# Editing a nanobody against a Pseudomonas beta-lactamase

The target is a beta-lactamase from Pseudomonas, possibly just one domain of it. Its site is formed mostly by strands, where charged side chains lie beside small nonpolar patches.

Target sequence: MDLPVRVNGKARIDYTQDTLFGPMAKHVECQVSLQQQPGWTVLKVFQPLPDDLHAAHTVVFALEGRRTSAIVKDRQRLSDHSLRLELETQ

Starting nanobody (VHH): QVQLVESGGGLAKPGGSLRLSCVATGTIIRGYIVGWYRQAPGKDRELVAEIDLGGSTVYADSVKGRFTISRDDAKNAVYLQMSDLKSEDTAVYYCNILSMFRRNRNGRLPEYWGQGTRVTVSS

Modelled complex:
């Protein structure tokens, strides 16, 4: 049985959002907590974070020398105002 | 067909410098996150440096202050200036590009790797 991998740290998150001119890539540096196990990945993003990150379609970030690229499948603002993203990684 | 061709590797002494280049054909790199990874014998491939579409950079802690990534979208090229080389920098260095915009048929973001260029740092 594999244990969940948990990694905390500061990451530059590259993400996409829709605009009048089609999808645009943006980036932000945030404190994050990543939980991973086979078939299931969750990224928690702590404040401060940009308001438009909630609507991101894709995210790319690196922690501990490992890049994750993913589609955002679900999103939730938490009571501490952090953002929880459920990711389908590639 | 997309191809990434690395060059500039070789033998260096500790404290020396090398400049790696990566030239892409078959696509235009402007829409990609581009980067350099390395793999030492018996170790996993690790991120060295990455530069996004807007010029924002990320570096591995082990290379901060010593390596500089840059991109020249007009030349379709990515560079890694390596200074103050150390024996732990010995590895095969790979160029990578990752699209942020288009998913292929399988739902994956297009990603391409070069064949690698070897860097050896020995005293």
């Amino acid at each position: 049985m594999d244990l969940p991998v948990r990694v905390n740290g500061k990451a530059r998150i590259d993400y996409t959002q829709d605009t009048l001119f089609g999808p645009m890539a943006k980036h932000v540096e945030c404190q994050v907590s990543l939980q991973q196990q086979p078939g299931w990945t969750v990224l928690k993003v702590f404040q401060p974070l940009p308001d438009d990150l909630h609507a991101a379609h894709t995210v790319v970030f690196a922690l501990e020398g490992r890049r994750t690229s993913a589609i955002v499948k679900d999103r939730q603002r938490l009571s501490d105002h952090s953002l929880r993203l459920e990711l389908e990684t590639q | 067909q997309v191809q990434l061709v690395e060059s500039g590797g070789g033998l260096a002494k500790p404290g020396g410098s090398l400049r790696l280049s990566c030239v892409a054909t078959g696509t235009i790199i402007r829409g990609y996150i581009v980067g350099w990874y390395r793999q030492a014998p018996g170790k996993d491939r690790e991120l060295v440096a990455e530069i996004d579409l807007g010029g924002s950079t990320v570096y591995a802690d082990s290379v901060k202050g010593r390596f500089t990534i840059s991109r020249d979208d007009a030349k379709n090229a990515v560079y890694l200036q390596m200074s103050d080389l150390k024996s732990e920098d010995t590895a095969v260095y790979y160029c990578n590009i990752l699209s942020m915009f288009r998913r292929n048929r399988n739902g994956r973001l297009p990603e391409y790797w070069g064949q690698g260029t070897r860097v050896t740092v020995s005293s």

All structures and binding changes here are computed predictions, not measurements. Numbering runs sequentially along each chain, without an antibody scheme. Each trial edits the baseline, the best nanobody so far.

## Trial 1

Q: What happens on changing Ile33 to Asn in CDR1?

A: The design ranks far lower. Ile33 rests against target Asp14 and Val60, whereas the Asn variant cannot be placed reliably. A polar amide is probably a poor partner for the nonpolar valine.

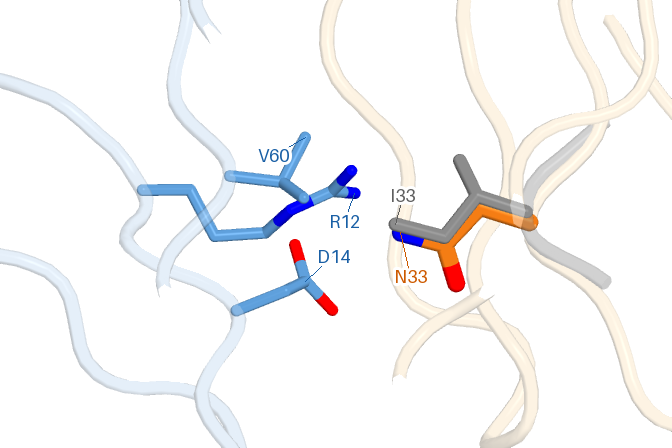
Ile33 to Asn, overlaid on the earlier pose, with the old side chain gray, the new one orange, and target Arg12, Asp14 and Val60 blue. Throughout, dashed lines are the polar contacts of just the one model drawn; the description keeps to bonds found in a majority of the models.

## Trial 2

Q: How does Arg108 to His, in CDR3, fare?

A: Computed binding is about unchanged, and the baseline keeps Arg108. Both side chains lie against target Gln90, suggesting that this contact needs neither arginine's length nor its charge.

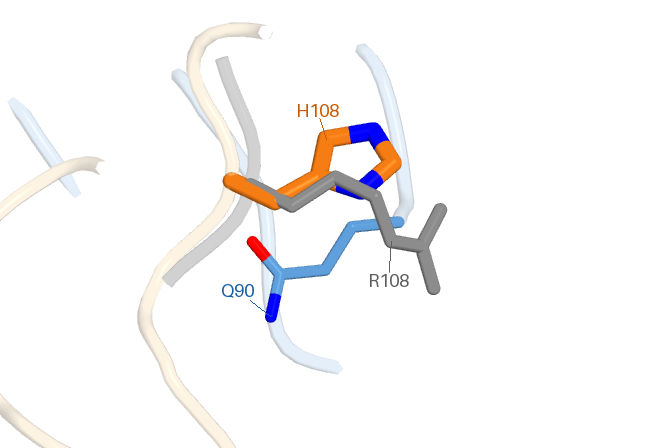
Arg108 to His, with target Gln90.

## Trial 3

Q: What follows from Leu109 to Lys in CDR3?

A: The modelled interface deteriorates sharply. Leu109 touches target Gln90 and forms a backbone hydrogen bond with it; the Lys variant has no dependable pose. A long, charged side chain may be hard to accommodate here.

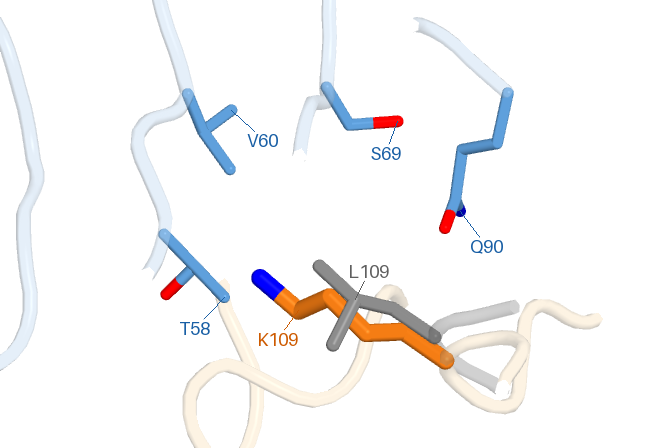
Leu109 to Lys, overlaid on the earlier pose, with target Thr58, Val60, Ser69 and Gln90.

## Trial 4

Q: And Leu109 to Ile?

A: This also ranks far lower. The pose becomes uncertain, so leucine's contacts with target Gln90 cannot be followed into the variant. Isoleucine is similarly nonpolar but branches closer to the backbone, which may disturb the backbone hydrogen bond.

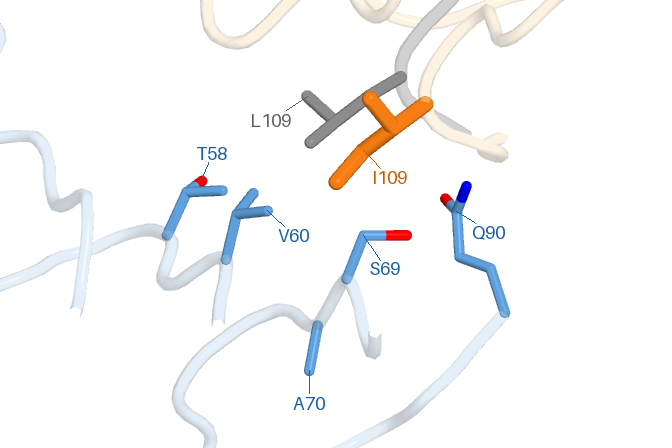
Leu109 to Ile, with target Thr58, Val60, Ser69, Ala70 and Gln90.

## Trial 5

Q: In CDR2, what does Asp52 to Ile do?

A: Computed binding goes down. Asp52 lies against target Arg12 and the like-charged Asp14, and hydrogen-bonds to target His27. The Ile variant yields no trustworthy pose. It removes a negative charge, but its side chain cannot hydrogen-bond, probably a drawback among these polar neighbours.

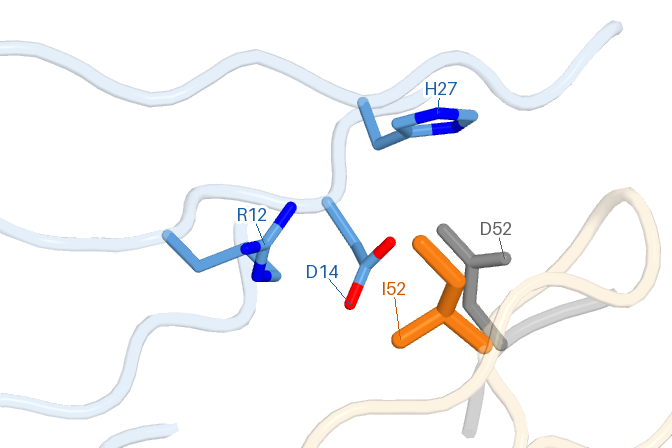
Asp52 to Ile, with target Arg12, Asp14 and His27.

## Trial 6

Q: What is the effect of Met100 to Gln in CDR3?

A: The design ranks much lower. Met100 lies across target Asp14, Tyr15, Thr16 and Val60, while the Gln variant's placement is unresolved. The two side chains are similar in length, so polarity is the likelier problem.

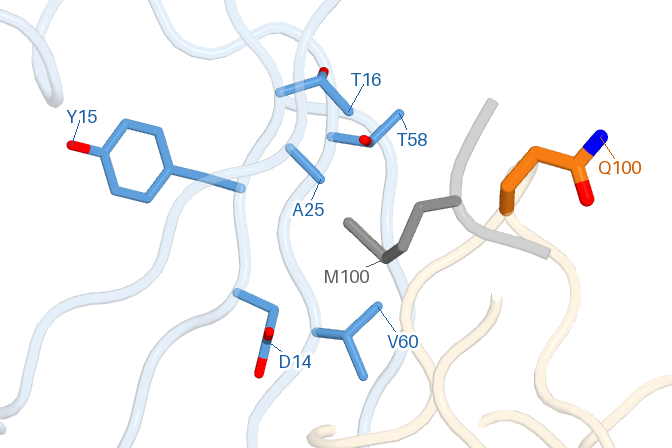
Met100 to Gln, overlaid on the earlier pose, with target residues including Asp14, Tyr15, Thr16 and Val60.

## Trial 7

Q: How does the design respond to Ser56 to Ala in CDR2?

A: Its rank is essentially level, and Ser56 stays. Alanine preserves both the backbone hydrogen bond to target Arg12 and the contact with target His27, so serine's hydroxyl appears dispensable.

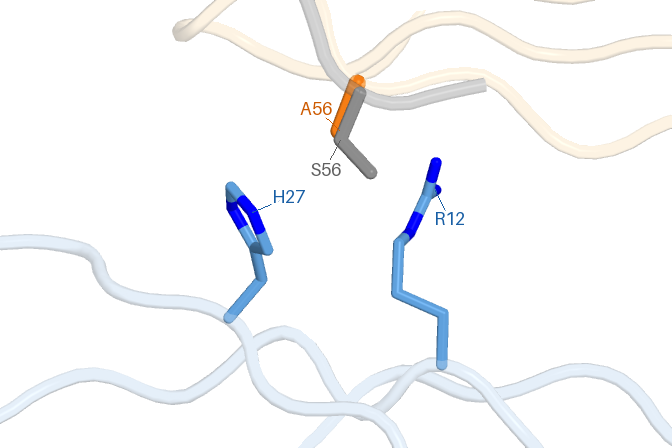
Ser56 to Ala, with target Arg12 and His27.

## Trial 8

Q: What about Thr57 to Lys, next along CDR2?

A: Computed binding hardly moves, so the baseline stands. Either residue only grazes target Arg12, and the added charge finds no partner. Binder Ser56 loses its contact with target His27 at no evident cost.

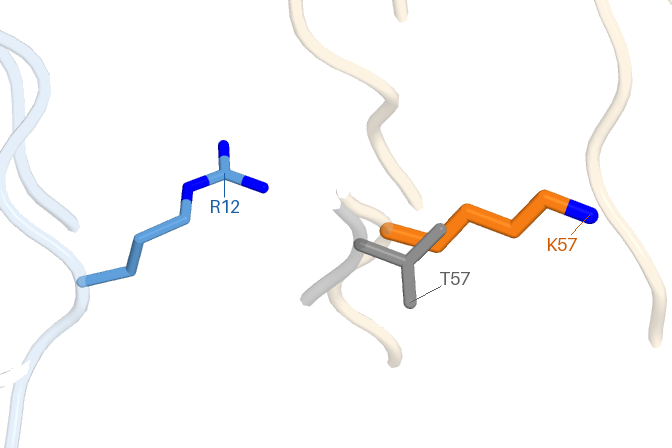
Thr57 to Lys, with target Arg12.

## Trial 9

Q: What comes of Asn96 to Glu in CDR3?

A: The modelled interface deteriorates. A hydrogen bond to target Arg67 becomes a salt bridge, which alone does not explain the decline. Binder Glu50 and Glu111 already pair with that arginine, so another acid may crowd negative charge around it.

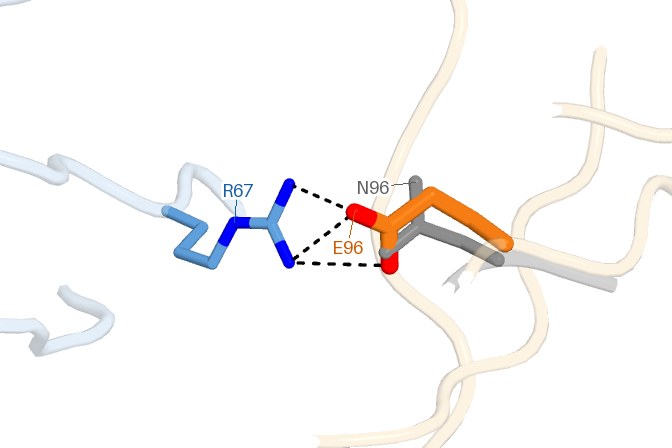
Asn96 to Glu, with target Arg67.

## Trial 10

Q: Back in CDR2, how does Asp52 to Glu compare with the baseline?

A: It ranks lower. Glu52 forms a salt bridge with target Arg12, but loses the hydrogen bond to His27 and stays near the negative Asp14. Binder Glu50 loses its own bridge to Arg12, and binder Ser56 lets go of Arg12 and His27.

Binder Met100 gains contacts with target Thr58 and Val59, as does binder Leu109 with Thr58, but these do not compensate. The longer side chain seems to upset the polar network around CDR2.

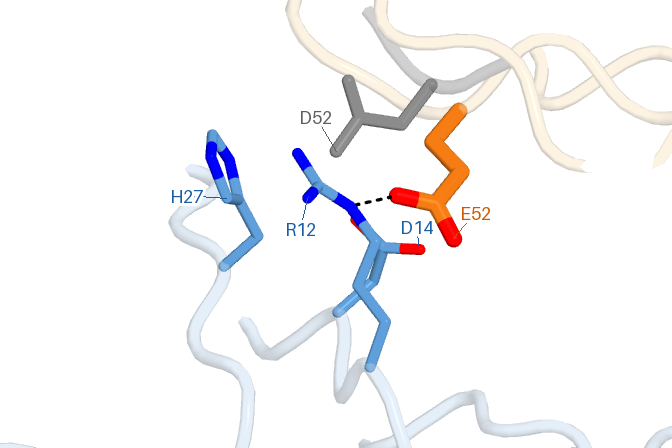
Asp52 to Glu, with target Arg12, Asp14 and His27.

## Trial 11

Q: What does Gly54 to Ala do in CDR2?

A: The modelled interface improves, and Ala54 enters the baseline. Glycine has no consistent target contact, while alanine just brushes target His27. So light a touch explains little; alanine may also steady the loop by restricting its backbone.

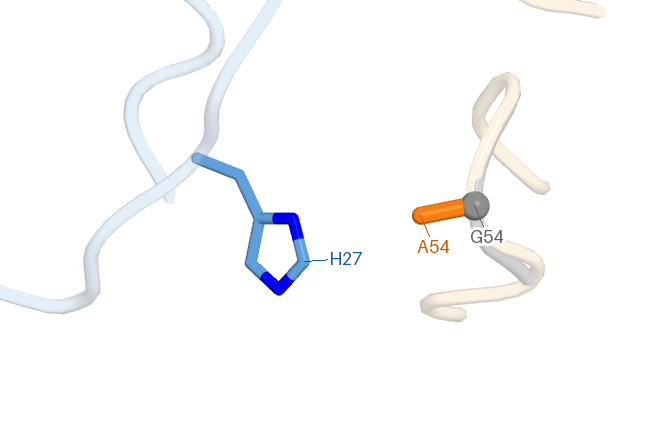
Gly54 to Ala, with target His27.

## Trial 12

Q: With Ala54 in place, how does Met100 to Leu in CDR3 fare?

A: It ranks about the same, and Met100 stays. Leucine retains contact with target Asp14, Thr16 and Val60, loses Tyr15 and adds a backbone hydrogen bond to Thr58. Binder Tyr37 also settles against target Arg67. Another nonpolar side chain can apparently do methionine's job.

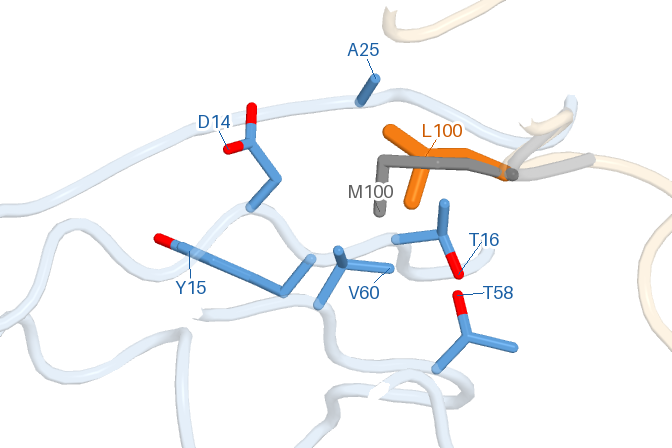
Met100 to Leu, with target Asp14, Tyr15, Thr16, Ala25, Thr58 and Val60.

## Trial 13

Q: What results from Phe101 to Leu in CDR3?

A: Computed binding goes up, and Leu101 is carried forward. Phenylalanine presses against target Thr16, Pro23, Met24 and Ala25, whereas leucine only skims Pro23 and Ala25. Binder Arg103 also loses contact with target Ile71. These losses do not explain the gain, though the smaller side chain may let the loop sit more comfortably.

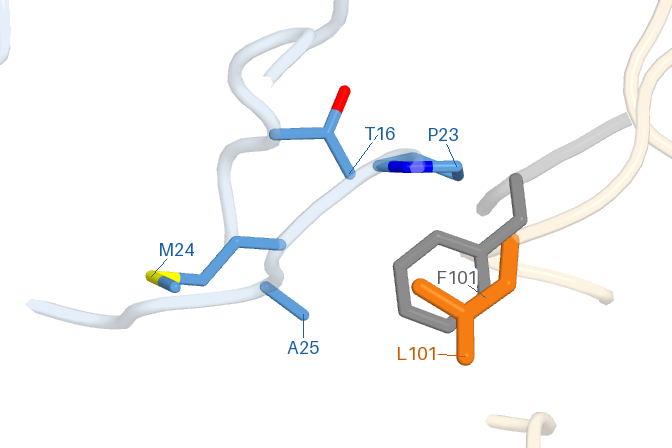
Phe101 to Leu, with target Thr16, Pro23, Met24 and Ala25.

## Trial 14

Q: On this baseline, what does Met100 to Asn do?

A: Computed binding goes down steeply. Methionine here covers target Asp14, Tyr15 and Val60, and no reliable arrangement emerges with asparagine. Taken with the Gln and Leu results, this suggests that the position needs nonpolar bulk.

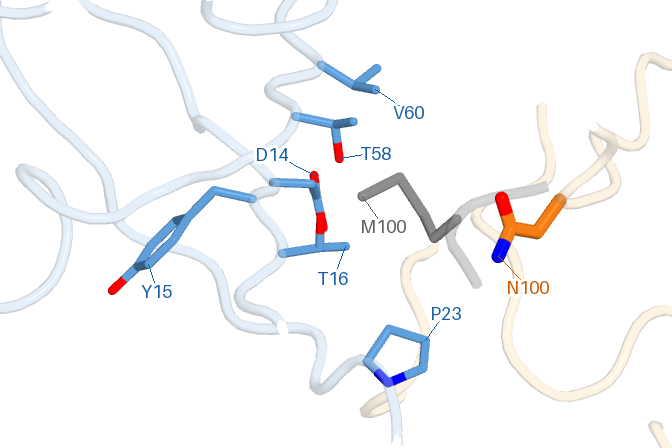
Met100 to Asn, overlaid on the earlier pose, with target residues including Asp14, Tyr15 and Val60.

## Trial 15

Q: How does Gly107 to Leu, in CDR3, turn out?

A: The modelled interface deteriorates severely. Gly107 lightly touches target Ile71 and Gln90, and the Leu variant cannot be positioned with confidence. There may be no room for a large side chain, or the loop may need glycine's flexibility.

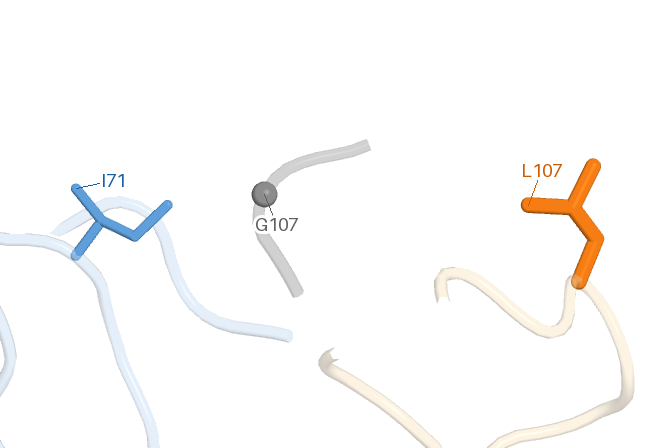
Gly107 to Leu, overlaid on the earlier pose, with target Ile71.

## Trial 16

Q: What happens with Arg103 to Asn in CDR3?

A: The design ranks lower. Arg103 makes glancing contact with target His57 and Thr58, while Asn103 has no lasting partner. Binder Glu50 gains a contact with target Arg12 without offsetting the decline. Arginine's reach or charge may matter more than its faint contacts suggest.

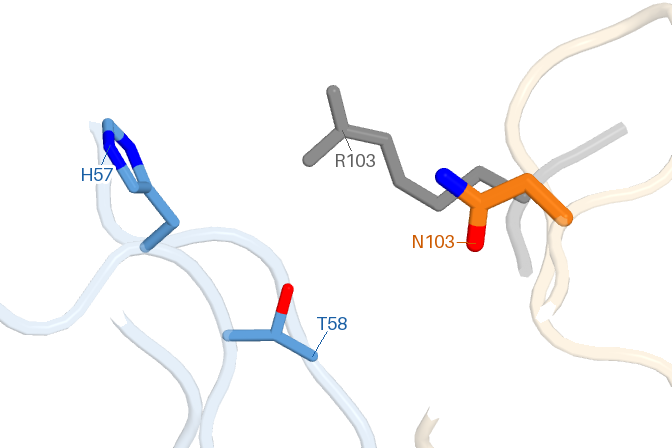
Arg103 to Asn, with target His57 and Thr58.

## Trial 17

Q: What is the effect of Asp52 to Asn in CDR2?

A: The design ranks higher, and Asn52 joins the baseline. Going into this trial, Asp52 has a salt bridge with target Arg12 but sits near the negative Asp14. Asparagine gives up that bridge, still touches Arg12, keeps the hydrogen bond to target His27 and adds one to Asp14. Binder Arg103 also gains a salt bridge with target Asp18.

The likely benefit is that repulsion becomes a hydrogen bond at nearly constant size, which neither Ile nor Glu offers.

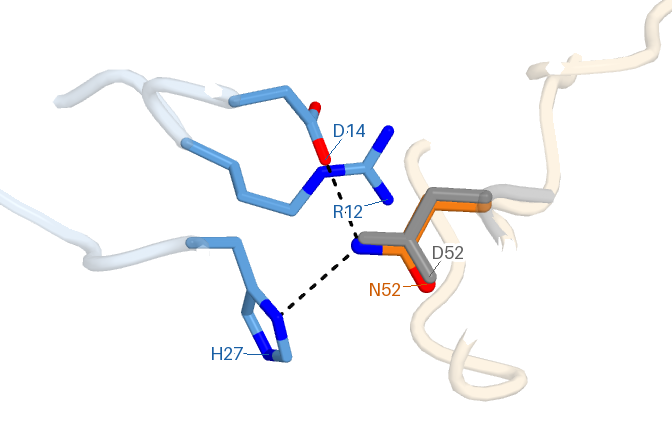
Asp52 to Asn, with target Arg12, Asp14 and His27.

## Trial 18

Q: How does Leu109 to Ser, in CDR3, compare?

A: Computed binding holds roughly steady, and Leu109 stays. Serine keeps the backbone hydrogen bond to target Gln90 but no longer nestles against it, and binder Met100 loses contact with target Val60. Nonpolar bulk therefore seems optional here; Lys and Ile may instead interfere with how the backbone sits.

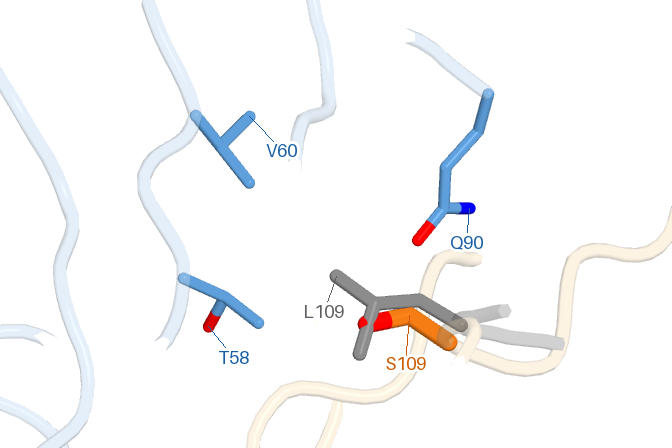
Leu109 to Ser, with target Thr58, Val60 and Gln90.

## What this target wants from a binder

The best design carries Gly54 to Ala, Phe101 to Leu and Asp52 to Asn. It ranks far higher than the start, and its interface is predicted with confidence.

Final sequence: QVQLVESGGGLAKPGGSLRLSCVATGTIIRGYIVGWYRQAPGKDRELVAEINLAGSTVYADSVKGRFTISRDDAKNAVYLQMSDLKSEDTAVYYCNILSMLRRNRNGRLPEYWGQGTRVTVSS

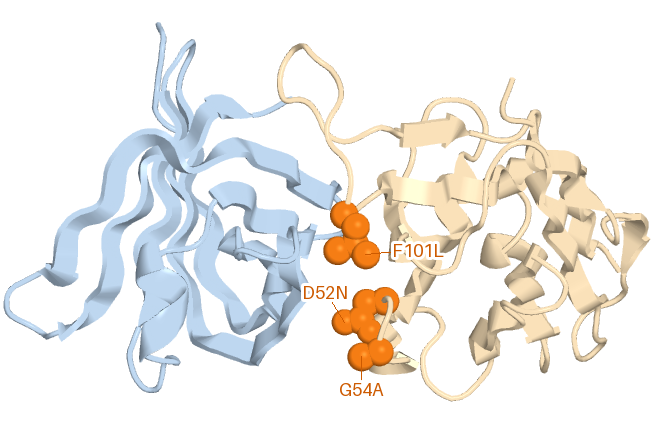
The whole final complex, with the target pale blue, the binder pale orange, and the side chains that differ from the start as orange spheres.

The predictions favor nonpolar cover for target Val60, supplied by binder Ile33, Leu98 and Met100. Leucine also serves at position 100, but the polar amides tried at 33 and 100 rank far lower.

Around that patch, the modelled interface is polar. Target Arg67 engages binder Tyr37, Glu50, Asn96 and Glu111, while target Arg12 pairs with Glu50 and has a backbone hydrogen bond with Ser56. At binder position 52, the predictions favor a short, neutral amide that bonds to target Asp14 and His27. At 103 they favor arginine, which in the final design reaches target Asp18 and His57. Backbone hydrogen bonds also join binder Leu47 to target Gly65, and binder Leu109 to target Gln90. Binder Tyr37, Leu47, Glu50, Leu98 and Glu111 are never edited, so their importance rests on modelled contacts alone.

Elsewhere in the binder's loops, the predictions favor Ala over Gly at 54, Leu over Phe at 101, Gly over Leu at 107, and Leu or Ser over Lys or Ile at 109. Positions 56, 57 and 108 tolerate the edits tried. The predictions argue against Ile at 52 and against Glu at 52 or 96, where a new salt bridge comes with lower computed binding.